Interviewer: What surface does this nanobody cover on its target, an acyl carrier protein from Flavobacteriaceae?

Designer: A mostly helical face, where leucines and other nonpolar side chains lie among acidic ones. All structures and outcomes here are computed, not measured: binding is assessed from how favorable each modelled complex looks.

Interviewer: The target sequence is: MKEQLIAIVKEALELENENVSLTDHLSSYESWDSLGRLSLMALIDESFDIQLSDEEFNSFETIEDLHKALVAKKQ

The starting nanobody is: QVQLQESGGGLVQAGGSLRLSCVASGRGSIGVLRVWFRQAPGKERKFVAAILGKYTSYAESVKGRFTISRDNAKNTVHLQMNSLKPEDTAVYYCHSREFFSSEQYWGKGTQVTVSS

The two are predicted to dock like this:
């Protein structure tokens, strides 16, 4: 799940040429805007069959927060 | 390759409405992410609205006035623009992007002019 999530974040936020880690803060990316968030939300739904609410999605500070939420919902 | 064609632009008075359409044609995948951008003269291109599956997003300046929708059978995306203001005057571009691919497509644009 972790490696797939990092690939999805890179794709949604156009970070293909960057090192991305779970401890990275989402707000540090210039691409963390309404389009980037929509892209990420949609890719998570497509890849993991998980529909995050806007409130949940906006609560995440790091990619690790997002990962923990996805693991919790798959249980 | 995919070609995108916008239509529905024109001159309208403030408070009026227009409906833009973006038809995709050609060979290849259209891409799942469909976006409207706009560019006023001498300004940078700005995000307006996006649709991907059931997900939609809007720029704050157009929320409540514009509605994006998609007709998959016709490979067409629409932008319903209500309560138009002179500040909405711009060339409107549709954009299509496939994920995990370098392929993305832009239309030629359609002019929207809102007079006071």
């Amino acid at each position: 799940m972790k490696e797939q999530l990092i690939a999805i974040v890179k794709e949604a936020l156009e970070l293909e040429n960057e090192n991305v880690s779970l401890t990275d803060h989402l707000s540090s990316y210039e691409s963390w805007d309404s389009l980037g968030r929509l892209s990420l939300m949609a890719l998570i739904d497509e890849s993991f069959d998980i529909q995050l609410s806007d409130e949940e999605f906006n609560s995440f500070e790091t990619i690790e927060d997002l990962h923990k939420a996805l693991v919790a919902k798959k249980q | 390759q995919v070609q995108l064609q916008e239509s529905g632009g024109g001159l309208v008075q403030a408070g009026g409405s227009l409906r833009l359409s973006c038809v995709a044609s050609g060979r290849g995948s259209i891409g799942v992410l469909r976006v409207w951008f706009r560019q006023a003269p001498g300004k940078e291109r700005k995000f307006v609205a996006a649709i991907l599956g059931k997900y939609t997003s809007y720029a704050e300046s157009v929320k409540g006035r514009f509605t994006i929708s998609r007709d998959n059978a016709k490979n067409t995306v629409h932008l319903q623009m209500n309560s138009l203001k002179p500040e909405d005057t711009a060339v409107y571009y549709c954009h299509s992007r496939e994920f995990f691919s370098s392929e993305q497509y832009w239309g030629k644009g359609t002019q929207v002019t809102v007079s006071s």

Numbering runs sequentially along each chain, with no antibody scheme. Replacements are made in the binder, and each candidate is compared with the parent sequence, the strongest performer up to then. What happens with isoleucine in place of Gly31 and methionine in place of Phe99?

Designer: The modelled interface improves, and both carry forward. Ile31 in CDR1 reaches the target's Glu46, which glycine does not. In CDR3, Met99 keeps the target's Glu11 and Leu43 but loses Ser39, while binder Phe100 gains Leu43. Binder Arg97 trades its salt bridge to target Glu11 for a hydrogen bond to the Ala12 backbone. Added nonpolar contact may help, but neither replacement can be credited alone.

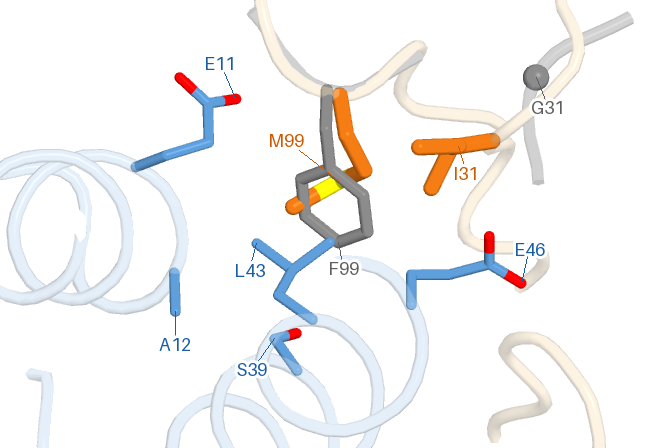
Isoleucine in place of Gly31 and methionine in place of Phe99 near target Glu11, Leu43 and Glu46, with old side chains gray, new ones orange and target residues blue. These views use one predicted model apiece and draw its polar contacts as dashes; the discussion ignores those that don't recur across predictions.

Interviewer: What about serine in place of Thr56 and proline in place of Phe100?

Designer: Predicted affinity falls sharply. Position 56 in CDR2 only grazes the target's Leu38 either way. Phe100 rests against target Ile8, Glu11 and Leu43, and its backbone hydrogen-bonds to Glu11. Proline, lacking both the aromatic ring and a backbone NH, merely brushes Glu11, which probably explains the loss.

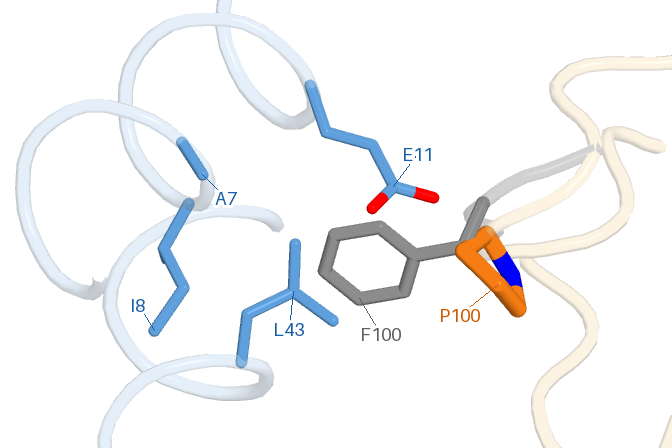
Proline in place of Phe100, near target Ile8, Glu11 and Leu43.

Interviewer: And methionine in place of Ile51, with isoleucine in place of Ser101?

Designer: Predicted binding is essentially unchanged, so the parent sequence stays. Met51 in CDR2 just skims the target's Leu38, and position 101 in CDR3 remains uninvolved. Binder Leu52 picks up target Leu43, without evident benefit.

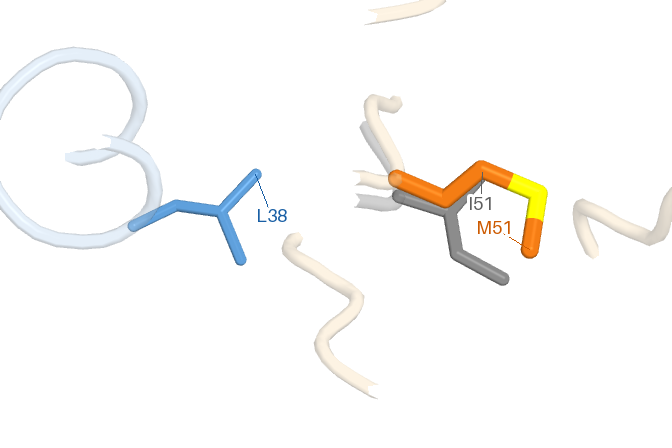
Methionine in place of Ile51, near target Leu38.

Interviewer: How does aspartate in place of Glu98 fare, with threonine in place of Phe100?

Designer: This is a poorer predicted binder. Either acid at 98 scarcely meets the target's Glu11, but small, branched threonine loses all the phenylalanine's contacts. New polar links to Glu11 from binder Arg97 and Ser102 apparently cannot compensate.

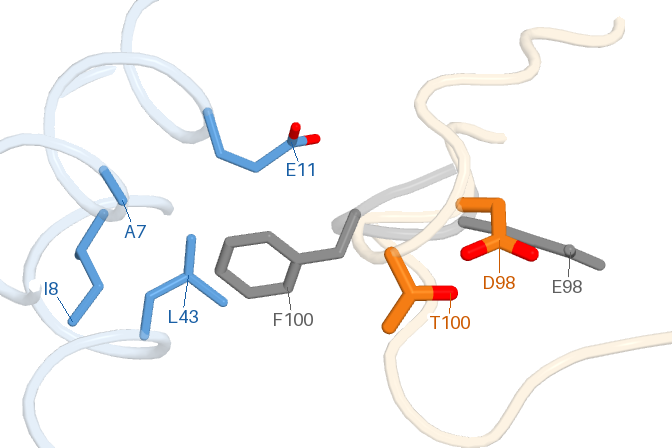
Aspartate in place of Glu98 and threonine in place of Phe100, near target Ile8, Glu11 and Leu43.

Interviewer: Take arginine in place of Ile30 and threonine in place of Ser57.

Designer: Predicted affinity rises, and this becomes the parent sequence. Thr57 in CDR2 keeps the target's Leu38 and adds Ser34, plausibly through its extra methyl group. Position 30 in CDR1 has no consistent partner before or after, though positive charge may suit this acidic target.

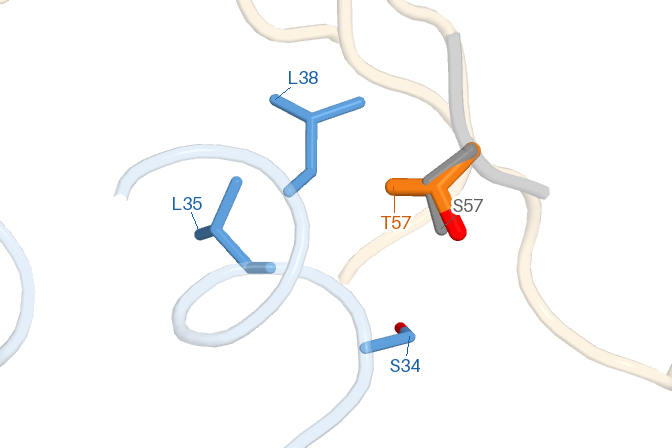
Threonine in place of Ser57, near target Ser34, Leu35 and Leu38.

Interviewer: What comes of valine in place of Leu52 and tyrosine in place of Phe100?

Designer: The modelled interface holds level, and neither is kept. In CDR2, Leu52 lies against the target's Ser39 and Ala42, and valine against Leu38 and Ala42. Tyr100 preserves the backbone hydrogen bond to target Glu11 and the contacts with Glu11 and Leu43. Both replacements conserve side-chain character, which seems sufficient.

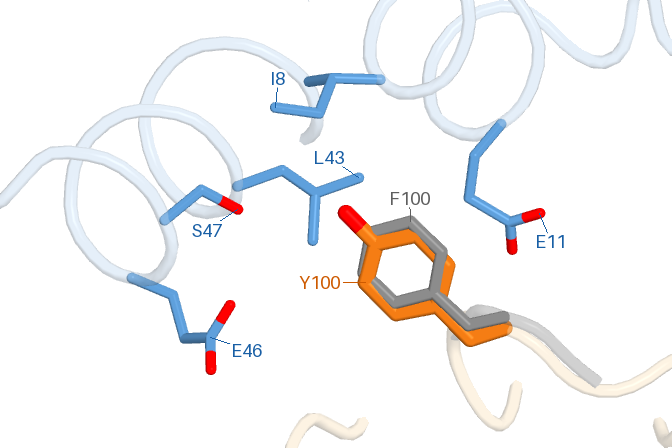
Tyrosine in place of Phe100, near target Ile8, Glu11 and Leu43.

Interviewer: And threonine in place of Val32, with arginine in place of Lys54?

Designer: There is no appreciable change in predicted affinity, so the parent sequence stands. Position 32 stays clear of the target, and either positive side chain at 54 in CDR2 forms a salt bridge with the target's Asp45.

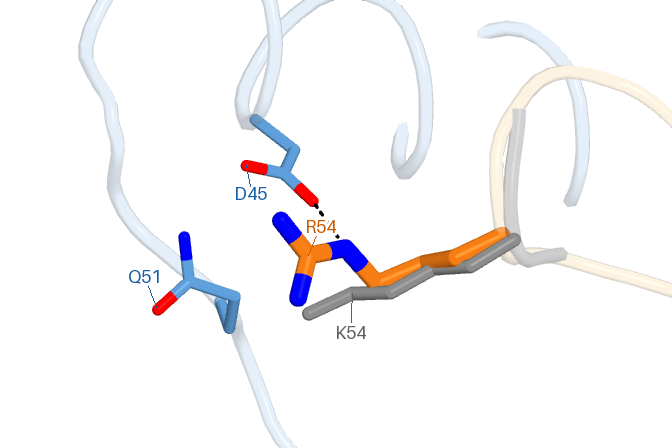
Arginine in place of Lys54, near target Asp45 and Gln51.

Interviewer: What about leucine in place of Thr57 and alanine in place of Phe100?

Designer: The modelled interface deteriorates badly. Leu57 keeps the target's Ser34 but exchanges Leu38 for Leu35. Ala100 loses target Leu43 and the hydrogen bond to Glu11, hardly reaching that residue. The missing ring is a likely cause, though the leucine may contribute.

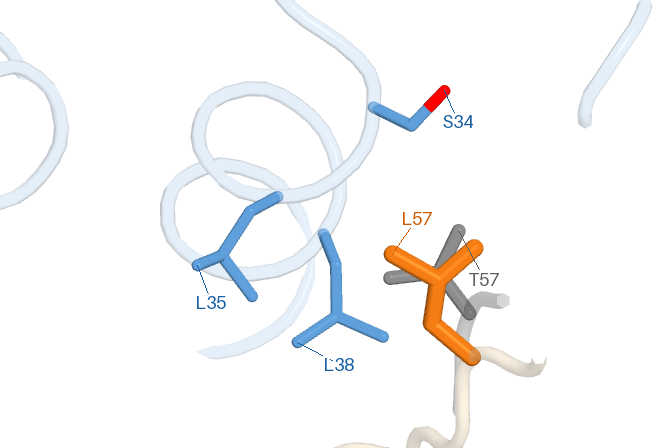
Leucine in place of Thr57, near target Ser34, Leu35 and Leu38.

Interviewer: Suppose we have arginine in place of Tyr55 and aspartate in place of Ser101.

Designer: Predicted affinity falls. Tyr55 in CDR2 covers the target's Leu38, Met41, Ala42 and Asp45, hydrogen-bonding to Asp45. Arginine keeps the nonpolar partners, bonds to the backbone of the target's Leu52 and forms a salt bridge with Asp45. However, binder Lys54 loses its own bridge there, suggesting competition. Asp101 loses serine's faint contact with target Glu11 and brings negative charge toward an acidic surface.

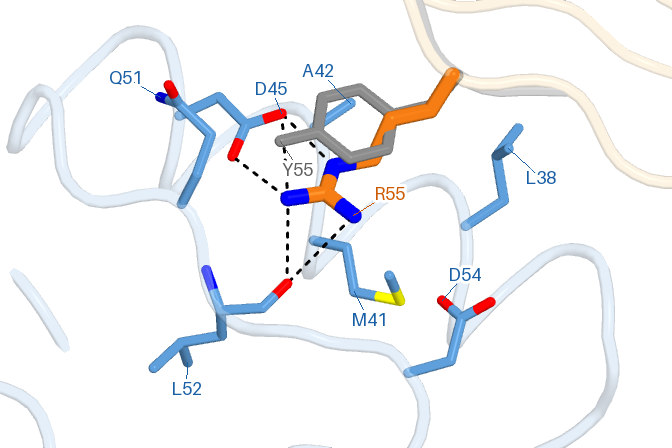
Arginine in place of Tyr55, near target Leu38, Met41, Ala42 and Asp45.

Interviewer: How about asparagine in place of Leu52 and leucine in place of Phe100?

Designer: That gives a much poorer predicted binder. The complex cannot be modelled reliably, so the new contacts are unknown. Putting a polar amide by the target's Ala42 and removing the ring from Leu43 could each do harm.

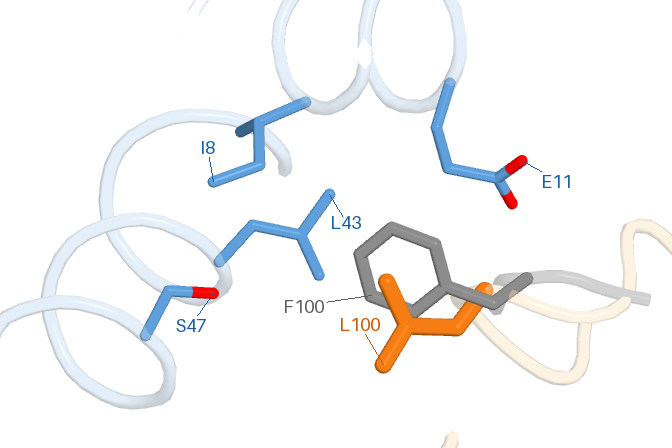
Leucine in place of Phe100, near target Ile8, Glu11 and Leu43.

Interviewer: And proline in place of Leu52, with serine in place of Arg97?

Designer: Predicted affinity drops steeply, and the binder's placement is uncertain. In the parent sequence, Arg97 in CDR3 hydrogen-bonds to the backbone of target Glu11 and Ala12 and lies along Glu14, forming a salt bridge. Serine lacks that reach and charge, while proline may distort CDR2.

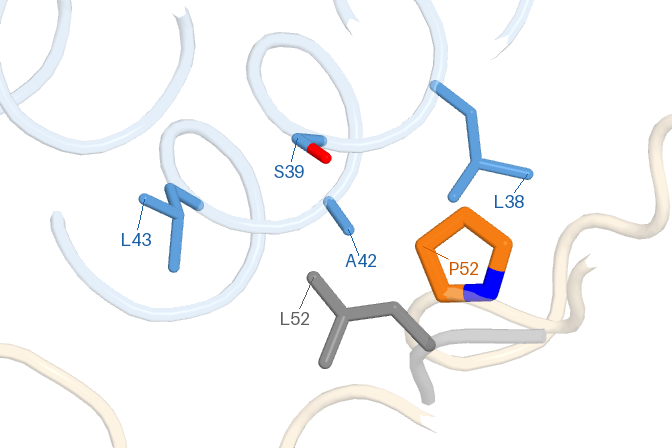
Proline in place of Leu52, laid onto the parent sequence's pose near target Ser39, Ala42 and Leu43.

Interviewer: What does tyrosine in place of Leu52 do, with serine in place of Thr57?

Designer: The modelled interface deteriorates. Tyr52 keeps the target's Ala42, swaps Ser39 for Leu43 and hydrogen-bonds to Glu46. But binder Ile31 loses Glu46 and Phe100 loses Leu43, so the ring may displace its neighbors. Ser57 also gives up target Ser34.

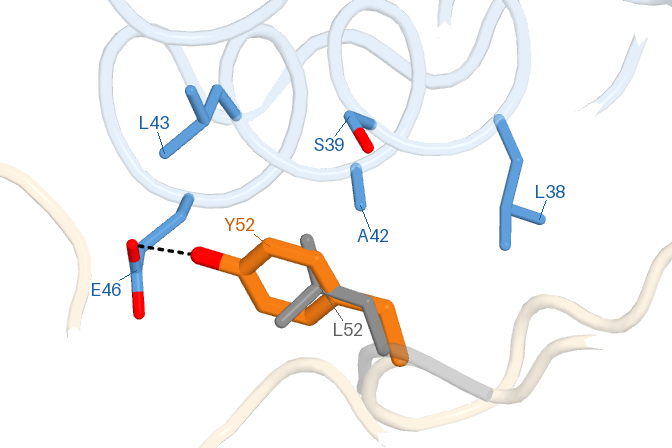
Tyrosine in place of Leu52, near target Ala42, Leu43 and Glu46.

Interviewer: Consider arginine in place of Leu52 and asparagine in place of Tyr55.

Designer: This candidate is a far poorer predicted binder, with no dependable binding arrangement. Both original side chains cover the target's Ala42, and tyrosine also spans Leu38 and Met41. A charged group and a short amide presumably suit that nonpolar stretch badly.

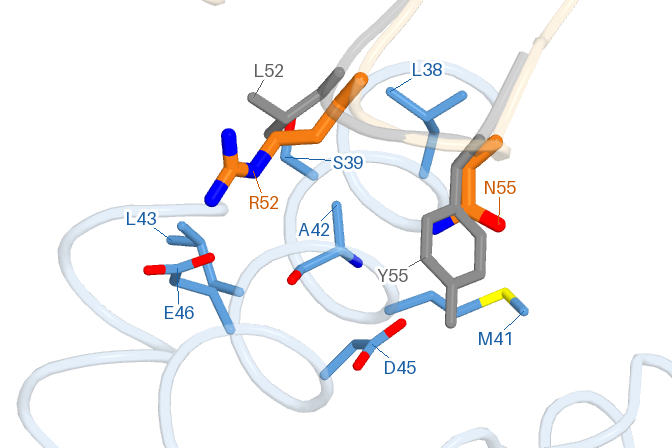
Arginine in place of Leu52 and asparagine in place of Tyr55, laid onto the parent sequence's pose near target Leu38, Met41, Ala42 and Asp45.

Interviewer: What about phenylalanine in place of Thr57 and isoleucine in place of Met99?

Designer: Predicted affinity falls a long way, and no trustworthy complex emerges. A ring may crowd the target's Ser34 and Leu38, or branched isoleucine may fit against Glu11 and Leu43 less well than flexible methionine.

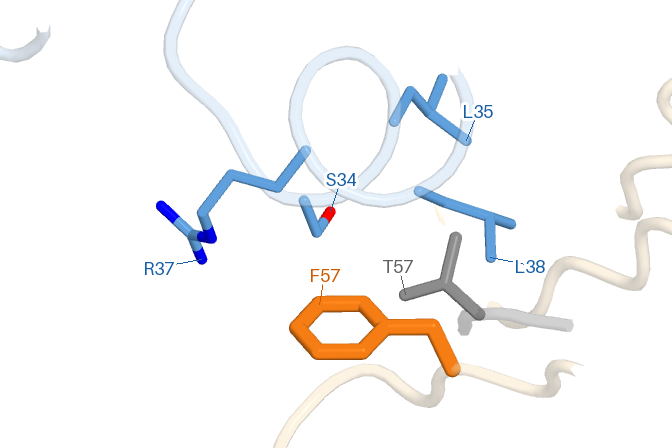
Phenylalanine in place of Thr57, near target Ser34, Leu35 and Leu38.

Interviewer: And phenylalanine in place of Leu33, with leucine in place of Thr56?

Designer: The modelled interface deteriorates severely. Phe33 in CDR1 keeps the target's Leu35 and adds Leu38, while position 56 still only grazes Leu38. The contacts do not explain this result.

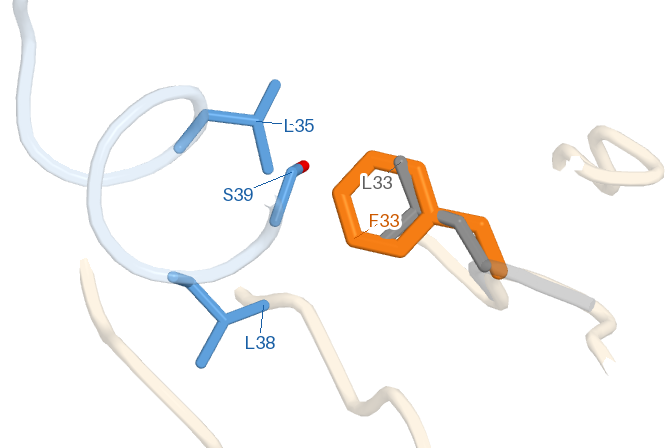
Phenylalanine in place of Leu33, near target Leu35, Leu38 and Ser39.

Interviewer: How does lysine in place of Tyr58 fare, with phenylalanine in place of Arg97?

Designer: Predicted affinity declines. Phe97 still lies against the target's Glu14, but cannot form arginine's salt bridge or hydrogen bonds, a likely cost. Lys58 in CDR2 loses a slight touch on target Ser34, and binder Leu33 loses target Leu35.

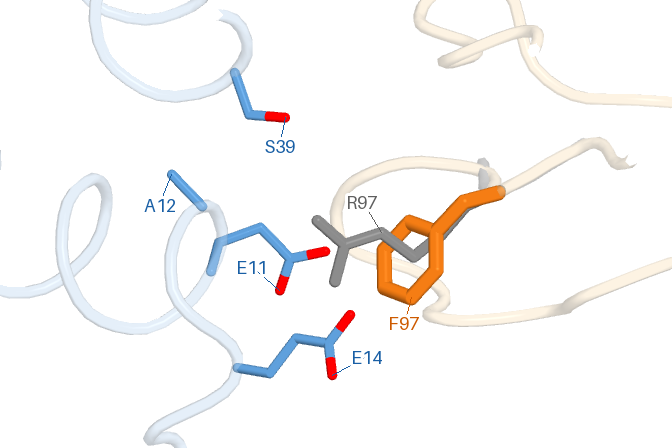
Phenylalanine in place of Arg97, near target Glu11, Ala12 and Glu14.

Interviewer: What happens with leucine in place of Gly53 and lysine in place of Ser101?

Designer: The result is a better predicted binder and the new parent sequence. Leu53 in CDR2 settles against the target's Ala42 and Glu46, where glycine offers nothing. Lys101 loses serine's light touch on target Glu11, though its charge may help at a distance. The added contact is the more visible explanation, but the effects cannot be separated.

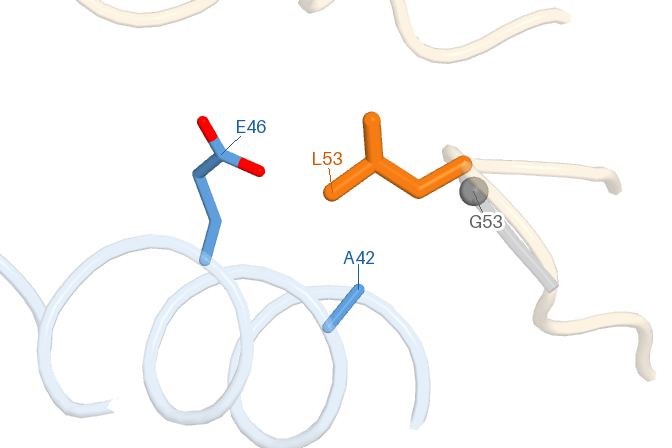
Leucine in place of Gly53, near target Ala42 and Glu46.

Interviewer: And serine in place of both Arg97 and Met99?

Designer: Predicted affinity plunges. Ser97 loses all of arginine's contacts, Ser99 hardly reaches the target's Glu11 and Leu43, and binder Leu52 also loses Leu43. These side chains appear too short to span the gap.

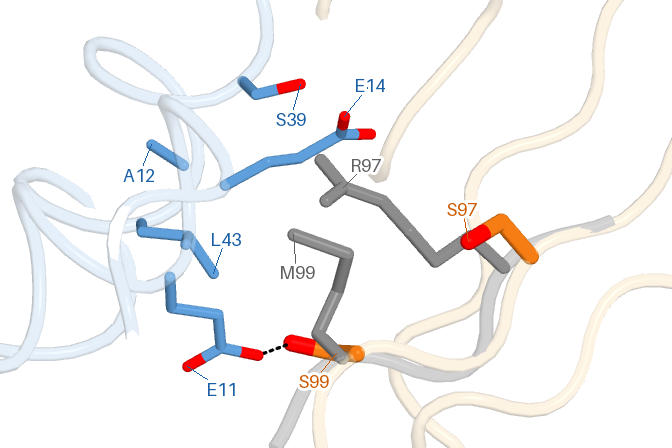
Serine in place of Arg97 and of Met99, near target Glu11, Ala12, Glu14 and Leu43.

Interviewer: What about histidine in place of Arg97 and asparagine in place of Phe100?

Designer: This is a poorer predicted binder. His97 touches and hydrogen-bonds to the target's Glu14, but loses the salt bridge and the bonds to the target backbone. Asn100 keeps its backbone hydrogen bond to target Glu11 without covering Glu11 or Leu43. New hydrogen bonds from binder Ser102 and Gln104, to target Glu16 and Glu14 respectively, seem insufficient compensation.

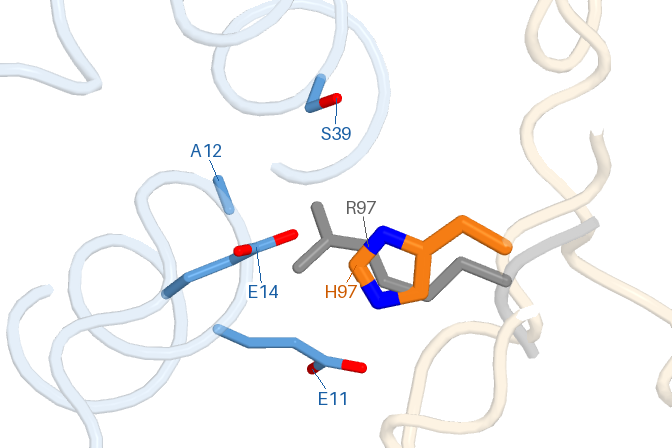
Histidine in place of Arg97, near target Glu11, Ala12 and Glu14.

Interviewer: Which design comes out best overall?

Designer: The one carrying Arg30, Ile31, Leu53, Thr57, Met99 and Lys101. It is a far better predicted binder than the start, with a confidently modelled interface in which Arg30 now forms a salt bridge with the target's Glu46.

Its sequence is: QVQLQESGGGLVQAGGSLRLSCVASGRGSRIVLRVWFRQAPGKERKFVAAILLKYTTYAESVKGRFTISRDNAKNTVHLQMNSLKPEDTAVYYCHSREMFKSEQYWGKGTQVTVSS

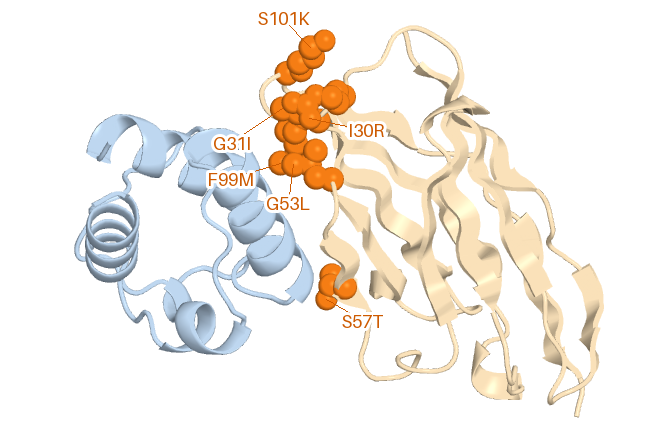
The whole final complex, with the target pale blue, the binder pale orange and side chains differing from the start as orange spheres.

Interviewer: So what does this target want from a binder?

Designer: The predictions favor nonpolar cover over its helical face, with positive charges at the acidic edges. In CDR3, that means arginine at 97 for the target's Glu14 and nearby backbone, then methionine at 99 and phenylalanine or tyrosine at 100 against Glu11 and Leu43.

In CDR2, they favor leucine or valine at 52, leucine at 53 and tyrosine at 55 around the target's Ala42, lysine or arginine at 54 for Asp45, and compact threonine at 57 by Ser34 and Leu38. Binder Arg30 and Ile31 meet target Glu46, while Leu33 and framework Phe47 cover target Leu35.

Since replacements come in pairs, individual blame is uncertain. Still, the predictions argue against losing Arg97 or the rings at 55 and 100, against serine at 99, against polar residues, proline or tyrosine at 52, and against extra bulk at 33, 56 or 57.